# Designing a minibinder for a DUF4390 domain-containing protein

This site asks a binder to cover a greasy helix while also accommodating the hydroxyls and charges beside it. Burying nonpolar side chains is favorable, but any polar group buried with them gives up water and needs a new partner. The target is a DUF4390 domain-containing protein from Candidatus Cloacimonadota, and the binder is a helical protein of 64 residues. Nothing here has been assayed: all structures and effects on binding are computed.

Target sequence: MFQALSSKIITGVITLSMLLLSSYEGNNAAFENFTATVLGSNVYIKANLVSAFENDFEELFKSGQKIDIFFNINITDEDGPVYRDEFIHSILFNPLEQIYLIFLEEQRTQTTAASMEELIEIISNVDYVCKCEGFREGNISITSHLKKIRLKSIGREYDMMMLWKFKRPKVKHRYKKPIIET

Starting binder: SPPHGNYTPREARERARLMAEILELGRQLGLSDERQASVARHMQRMTTENLRRFRALMRELAAQ

Structure prediction before any mutation:
Amino acid sequence: MFQALSSKIITGVITLSMLLLSSYEGNNAAFENFTATVLGSNVYIKANLVSAFENDFEELFKSGQKIDIFFNINITDEDGPVYRDEFIHSILFNPLEQIYLIFLEEQRTQTTAASMEELIEIISNVDYVCKCEGFREGNISITSHLKKIRLKSIGREYDMMMLWKFKRPKVKHRYKKPIIET
Amino acid sequence: SPPHGNYTPREARERARLMAEILELGRQLGLSDERQASVARHMQRMTTENLRRFRALMRELAAQ
Repeated sequence: MFQALSSKIITGVITLSMLLLSSYEGNNAAFENFTATVLGSNVYIKANLVSAFENDFEELFKSGQKIDIFFNINITDEDGPVYRDEFIHSILFNPLEQIYLIFLEEQRTQTTAASMEELIEIISNVDYVCKCEGFREGNISITSHLKKIRLKSIGREYDMMMLWKFKRPKVKHRYKKPIIET
Repeated sequence: SPPHGNYTPREARERARLMAEILELGRQLGLSDERQASVARHMQRMTTENLRRFRALMRELAAQ
């Protein structure tokens, strides 16, 4: 059944298409301040995305679409894979209240931001914990990516990874539990 | 400075016609003045081929 497009869908299509057709300089998103701490059976992983959300991201967040930032955790040791997980940071702009609604999945936090600067600070922060029995030595890594946005009502698809030059930010850290000898 | 260098006079005229039509179609589709200003800014970064693609989209939306 054919239906007229809403103003929100029209605005979203124009905004996402504009970004796709104009974004050839992309951001060099990267991780900084990576730390990993093993306490008992728990692995605590912290990091910050930097240079990730400048330039065209304000337009993207204000497009009317829910924007998900994906993060992947991988832990390996000498015997191979030990742990793997994926979580998201979600952003939805409310144009009536002029606020960003934010969900940080790994932090189990719903919050808001009133400015782009505040938004970036909140969504750039990763604070992850997992249970990883017996982990002593290996590699701990985190990557991030953006998924395609699909507007099914008009049959269009937008690859948001162009905003990061099609390069997923990644950091890999070698962890080795200290050995105390007496 | 433009990322693609200077345009020939012929290409510059085509770009001007494309951008003018896109902005008029945006007005017909009910875009706010703020959104129209954003479109104008982003079009400066588009290649001429991408302006043609953007116009094709705008015409399709206006034909709804």

The target's helix presents nonpolar I10, V13, I14, M18 and L21, with S17 among them and S22 just beyond. Its charged D56, E59, K62 and R156 lie nearby. Each mutant carries one substitution in the best design so far, initially the starting binder.

## F to L at position 54

F to L at position 54 leaves the binder's predicted hold on the target as it was. In the binder's third helix, F54 lies against the target's I14, M18 and L21, whereas the smaller leucine reaches only L21. A nonpolar side chain apparently serves here even with less coverage. The binder keeps F54.

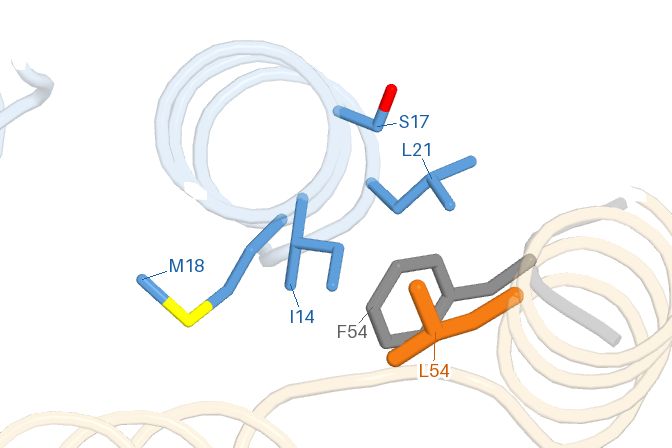
F to L at position 54 beside target I14, S17, M18 and L21, with the old side chain gray, the new one orange and target residues blue. The close-ups each come from a single predicted structure, whose polar contacts are dashed; the discussion ignores those that don't recur across predictions.

## F to Q at position 54

The mutant with F to Q at position 54 has a lower estimated affinity than the starting design. Glutamine keeps target L21 and hydrogen-bonds to S17, but gives up I14 and M18. Elsewhere, binder H42 gains a hydrogen bond to target E59, and binder L61 loses target V13. Leucine sheds the same contacts at position 54 without penalty, so the likelier cost is a polar amide in greasy surroundings. F54 stays.

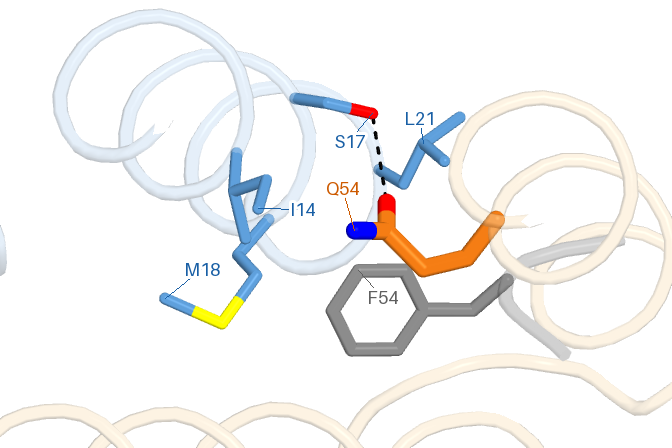
F to Q at position 54, with target I14, S17, M18 and L21.

## L to N at position 57

L to N at position 57 is a predicted loss for binding. Binder L57, one helical turn past F54, rests on the target's V13. Asparagine trades this for hydrogen bonds to target S17 and R156. Binder F54 also gains target S17, while binder H42 loses its packing against target E59. The new bonds probably fail to repay the lost nonpolar contact, and L57 is retained.

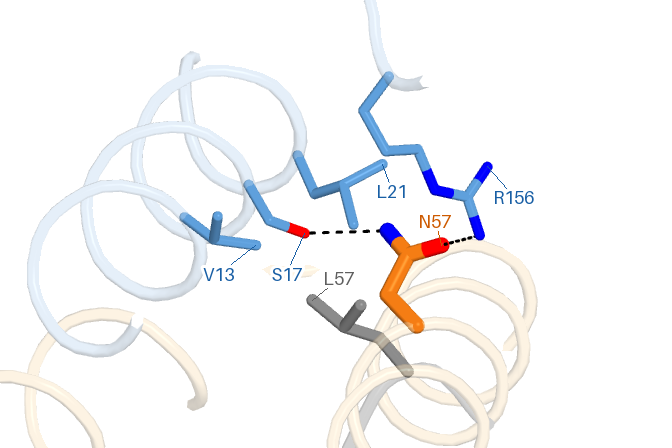
L to N at position 57, with target V13, S17, L21 and R156.

## R to Q at position 35

R to Q at position 35 leaves the modelled grip about the same. R35, in the binder's second helix, forms a salt bridge with target E59, while glutamine only grazes target T11. The bridge seems to contribute little, as is common when water competes for both charges. The substitution is not carried forward.

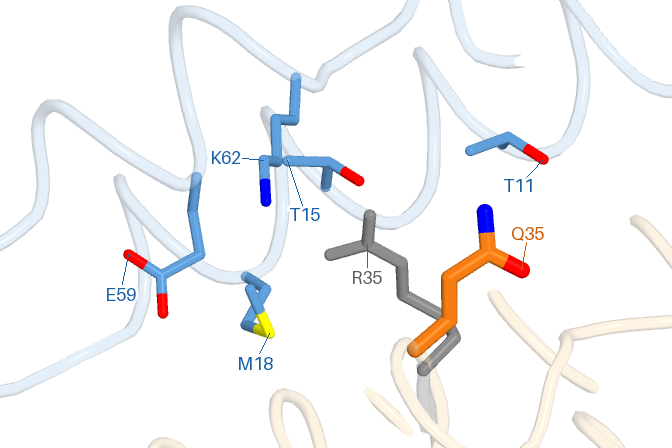
R to Q at position 35, with target T11, T15, M18, E59 and K62.

## F to Y at position 54

With F to Y at position 54, affinity is estimated to be higher than that of the starting design. The ring still lies on the target's M18 and L21 and now meets S17, while a hydrogen bond to the backbone of I14 replaces the packing on that residue. Unlike glutamine, tyrosine supplies a polar partner while keeping a broad nonpolar face, which may explain the gain despite the loss of binder R35's bridge to target E59. This mutant becomes the best design so far.

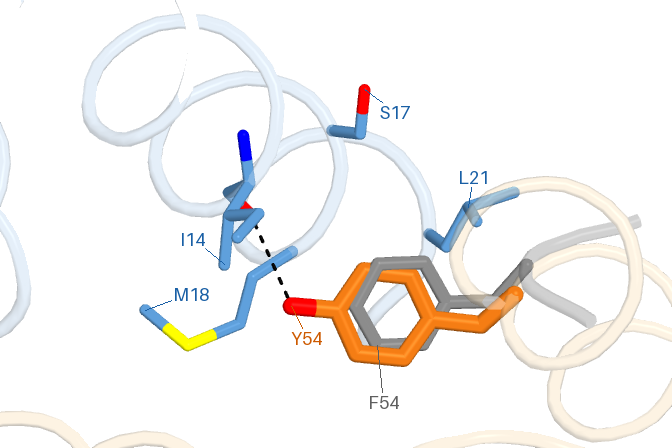
F to Y at position 54, with target I14, S17, M18 and L21.

## E to N at position 60

E to N at position 60 is predicted to be binding-neutral. E60, late in the binder's third helix, pairs with the target's R156. The shorter, uncharged asparagine makes no lasting contact with the target, which suggests that this salt bridge is dispensable. E60 remains.

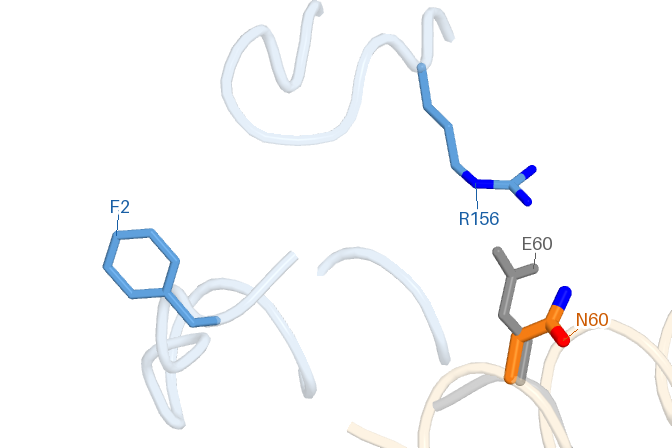
E to N at position 60, with target F2 and R156.

## N to Q at position 50

N to Q at position 50 leaves the predicted hold far looser than in the best design so far. Binder N50, early in the third helix, sits against target L21 and hydrogen-bonds to its backbone. Glutamine has the same amide on a longer arm, which may overshoot that partner. The mutant cannot be placed on the target with confidence, so this explanation is tentative. N50 is kept.

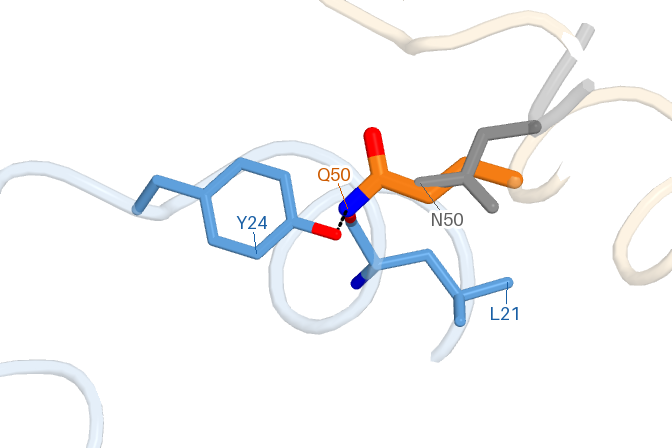
N to Q at position 50, with target L21 and Y24.

## E to W at position 60

The estimated affinity after E to W at position 60 is close to that of the best design so far. Tryptophan replaces the salt bridge to target R156 with a nonpolar contact on target I154. Acid, amide and large ring all fare alike, so this position seems to have little influence. The binder keeps E60.

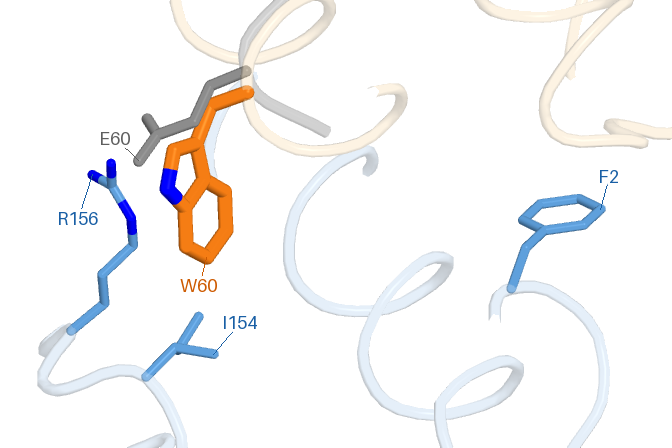
E to W at position 60, with target F2, I154 and R156.

## M to L at position 58

M to L at position 58 is neutral for computed binding. M58, in the binder's third helix, leans on target I14. Leucine only brushes it, but L29 in the binder's first helix now reaches I14 and may compensate. M58 stays.

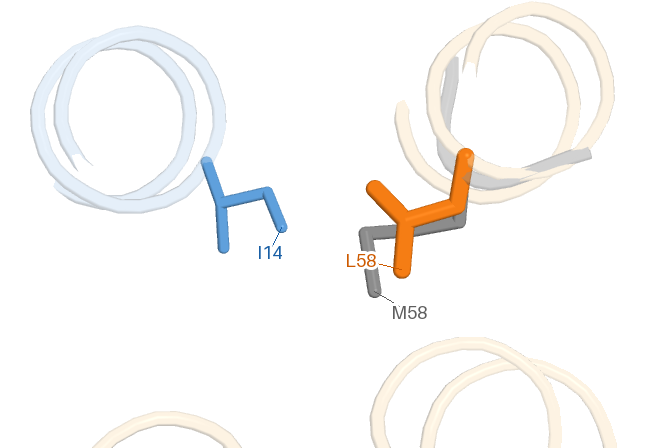
M to L at position 58, with target I14.

## H to Y at position 42

H to Y at position 42 tightens the predicted hold relative to the best design so far. Binder H42, in the second helix, touches the target's M18, S22 and E59 and hydrogen-bonds to D56. Tyrosine keeps that bond and the M18 and E59 contacts, leaves S22, and adds packing against L19 and D56. Binder L29 also picks up target I10, and binder R35 regains its bridge to target E59.

A larger ring tipped with a hydroxyl plausibly suits this boundary between greasy and acidic surfaces. The mutant, carrying Y42 and Y54, becomes the best design so far.

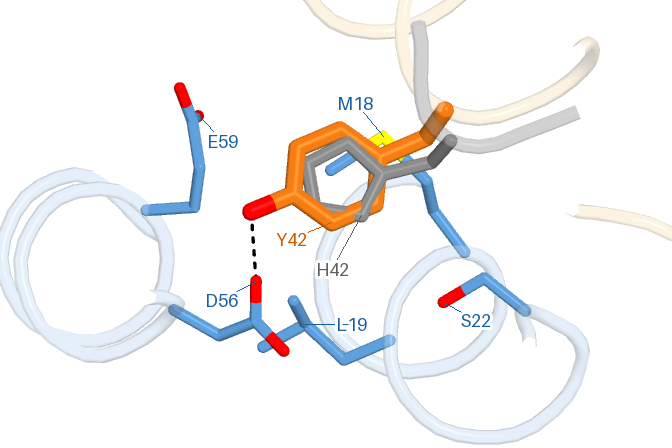
H to Y at position 42, with target M18, L19, S22, D56 and E59.

## S to R at position 38

The mutant with S to R at position 38 has a lower estimated affinity than the best design so far. Binder S38, a turn before Y42, hydrogen-bonds to target E59. Arginine lies along E59 and forms a salt bridge with it, but also brings positive charge close to target K62, whose bridge with binder E34 disappears. Repulsion and the lost pairing probably outweigh the new bridge. S38 is retained.

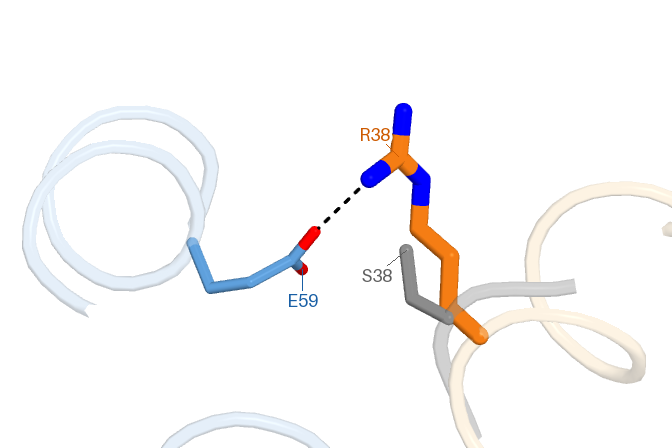
S to R at position 38, with target E59.

## Y to R at position 42

Y to R at position 42 is a large predicted loss for binding. Arginine keeps target M18, forms a salt bridge with D56 and hydrogen-bonds to S22, but loses the ring's packing on L19, D56 and E59. The bridges from binder E34 to target K62 and from binder R41 to target E59 also go, although binder L57 gains target R156. A flexible cation seems a poor replacement for a flat ring here, even beside acids. Y42 stays.

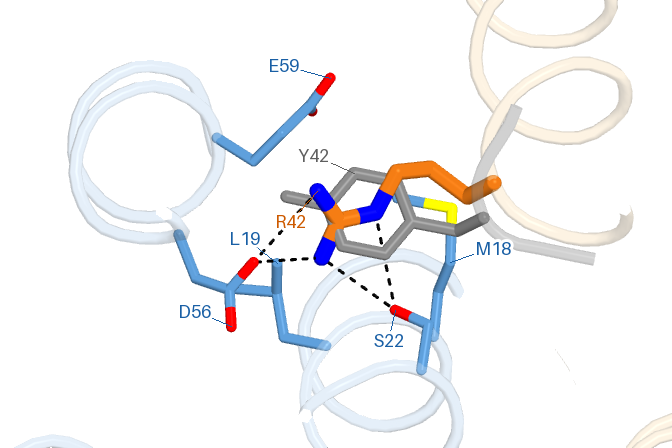
Y to R at position 42, with target M18, L19, S22, D56 and E59.

## L to F at position 57

L to F at position 57 leaves the modelled hold much looser than in the best design so far. The ring lies against the target's S17 and I154 instead of V13, and binder E34 loses its bridge to target K62. Both asparagine and phenylalanine abandon V13, which suggests that leucine's fit there matters and that being nonpolar is not enough. L57 is kept.

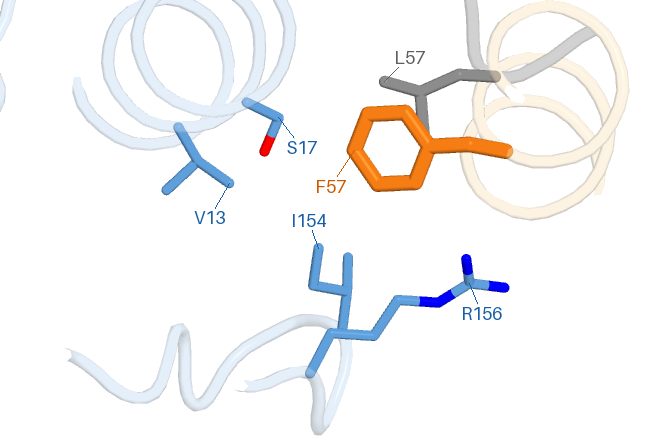
L to F at position 57, with target V13, S17, I154 and R156.

## L to I at position 61

With L to I at position 61, estimated affinity stays close to that of the best design so far. L61, near the end of the binder's third helix, covers target V13 and I14. Isoleucine covers I10 and V13, apparently an even exchange of aliphatic contacts. L61 remains.

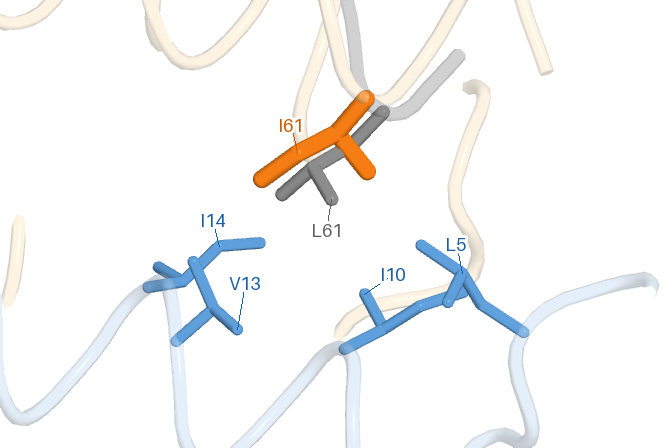
L to I at position 61, with target L5, I10, V13 and I14.

## V to F at position 39

V to F at position 39 is a major loss for predicted binding. V39, in the binder's second helix, sits against target M18. Phenylalanine adds target I14 and T15, but binder L29 loses target I10, binder L57 loses target V13, and binder R41 loses its bridge to target E59. Losses across all three helices suggest that the ring wedges the partners apart. The binder keeps V39.

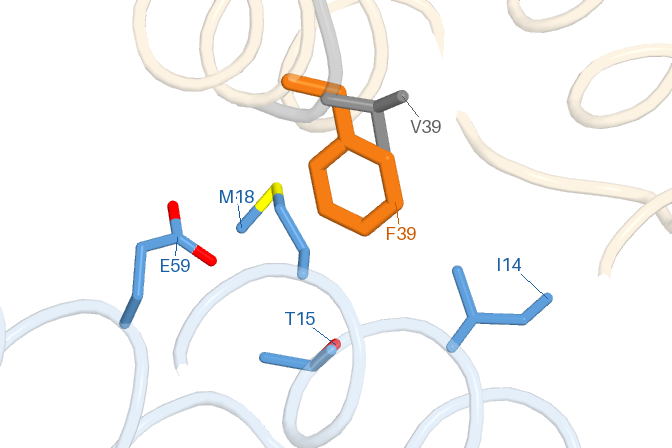
V to F at position 39, with target I14, T15, M18 and E59.

## N to V at position 50

N to V at position 50 greatly loosens the predicted hold compared with the best design so far. Valine's side chain cannot make asparagine's hydrogen bond to the backbone of target L21. As with glutamine, no reliable bound arrangement emerges, so the new contacts are unknown. Together, the two mutants suggest a need for both the amide and its short reach. N50 stays.

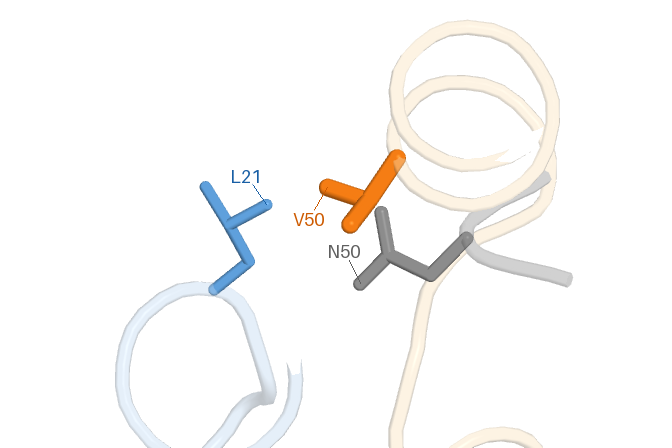
N to V at position 50, with target L21.

## M to I at position 46

The mutant with M to I at position 46 has a far lower estimated affinity than the best design so far. M46, in the loop between the binder's second and third helices, spreads across target M18, L21 and S22. Isoleucine is shorter and branches near the backbone, so it may fit neither that surface nor the loop. Its placement is too uncertain for contacts to settle the cause. M46 is retained.

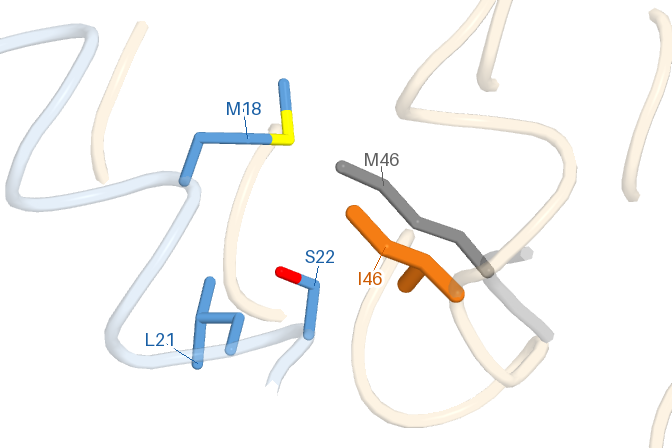
M to I at position 46, with target M18, L21 and S22.

## R to W at position 35

R to W at position 35 is a loss for computed binding. Tryptophan gives up the bridge to target E59 and settles against target I14. Glutamine drops that bridge without penalty, so the indole's bulk is the likelier problem, although the contacts do not establish this. R35 stays.

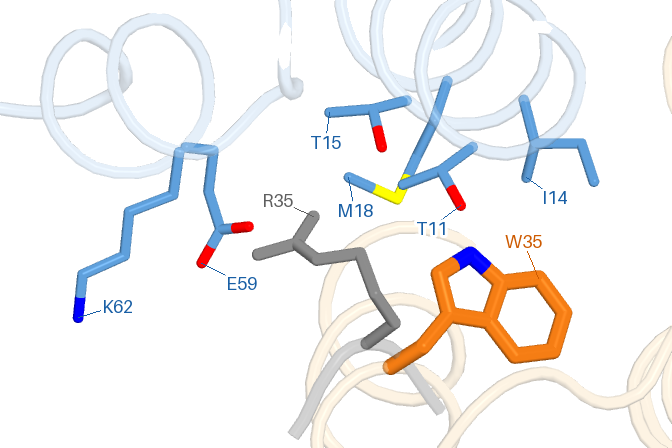
R to W at position 35, with target T11, I14, T15, M18, E59 and K62.

## What this target wants from a binder

The best design overall carries two substitutions, F to Y at position 54 and H to Y at position 42. It is predicted to bind better than the starting design, and its interface is modelled with confidence.

Final binder: SPPHGNYTPREARERARLMAEILELGRQLGLSDERQASVARYMQRMTTENLRRYRALMRELAAQ

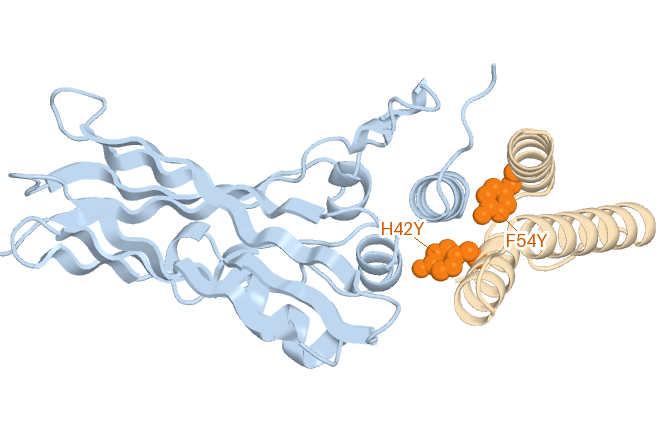
The final complex, with the target pale blue, the binder pale orange and the side chains that differ from the start as orange spheres.

The predictions favor tyrosine at binder positions 42 and 54, where a ring covers target M18 and its neighbors while a hydroxyl can reach a polar partner: target D56 for Y42, and the backbone of target I14 for Y54. Around them, they favor a small nonpolar V39 against target M18, a flexible M46 across target M18, L21 and S22, and an aliphatic L57 on target V13. Binder N50 appears to need its short amide for the backbone of target L21, though the evidence at positions 46 and 50 comes from mutants with uncertain placement.

Other binder positions look more forgiving. Position 58 accepts leucine, 61 accepts isoleucine, and the salt bridges from 35 and 60 can go with little predicted effect. The predictions disfavor large rings at binder positions 35, 39 and 57, amides in place of nonpolar packing at 54 and 57, and arginine at 42. At binder position 38, they favor a small hydrogen-bonding serine over a long cation that approaches the target's K62.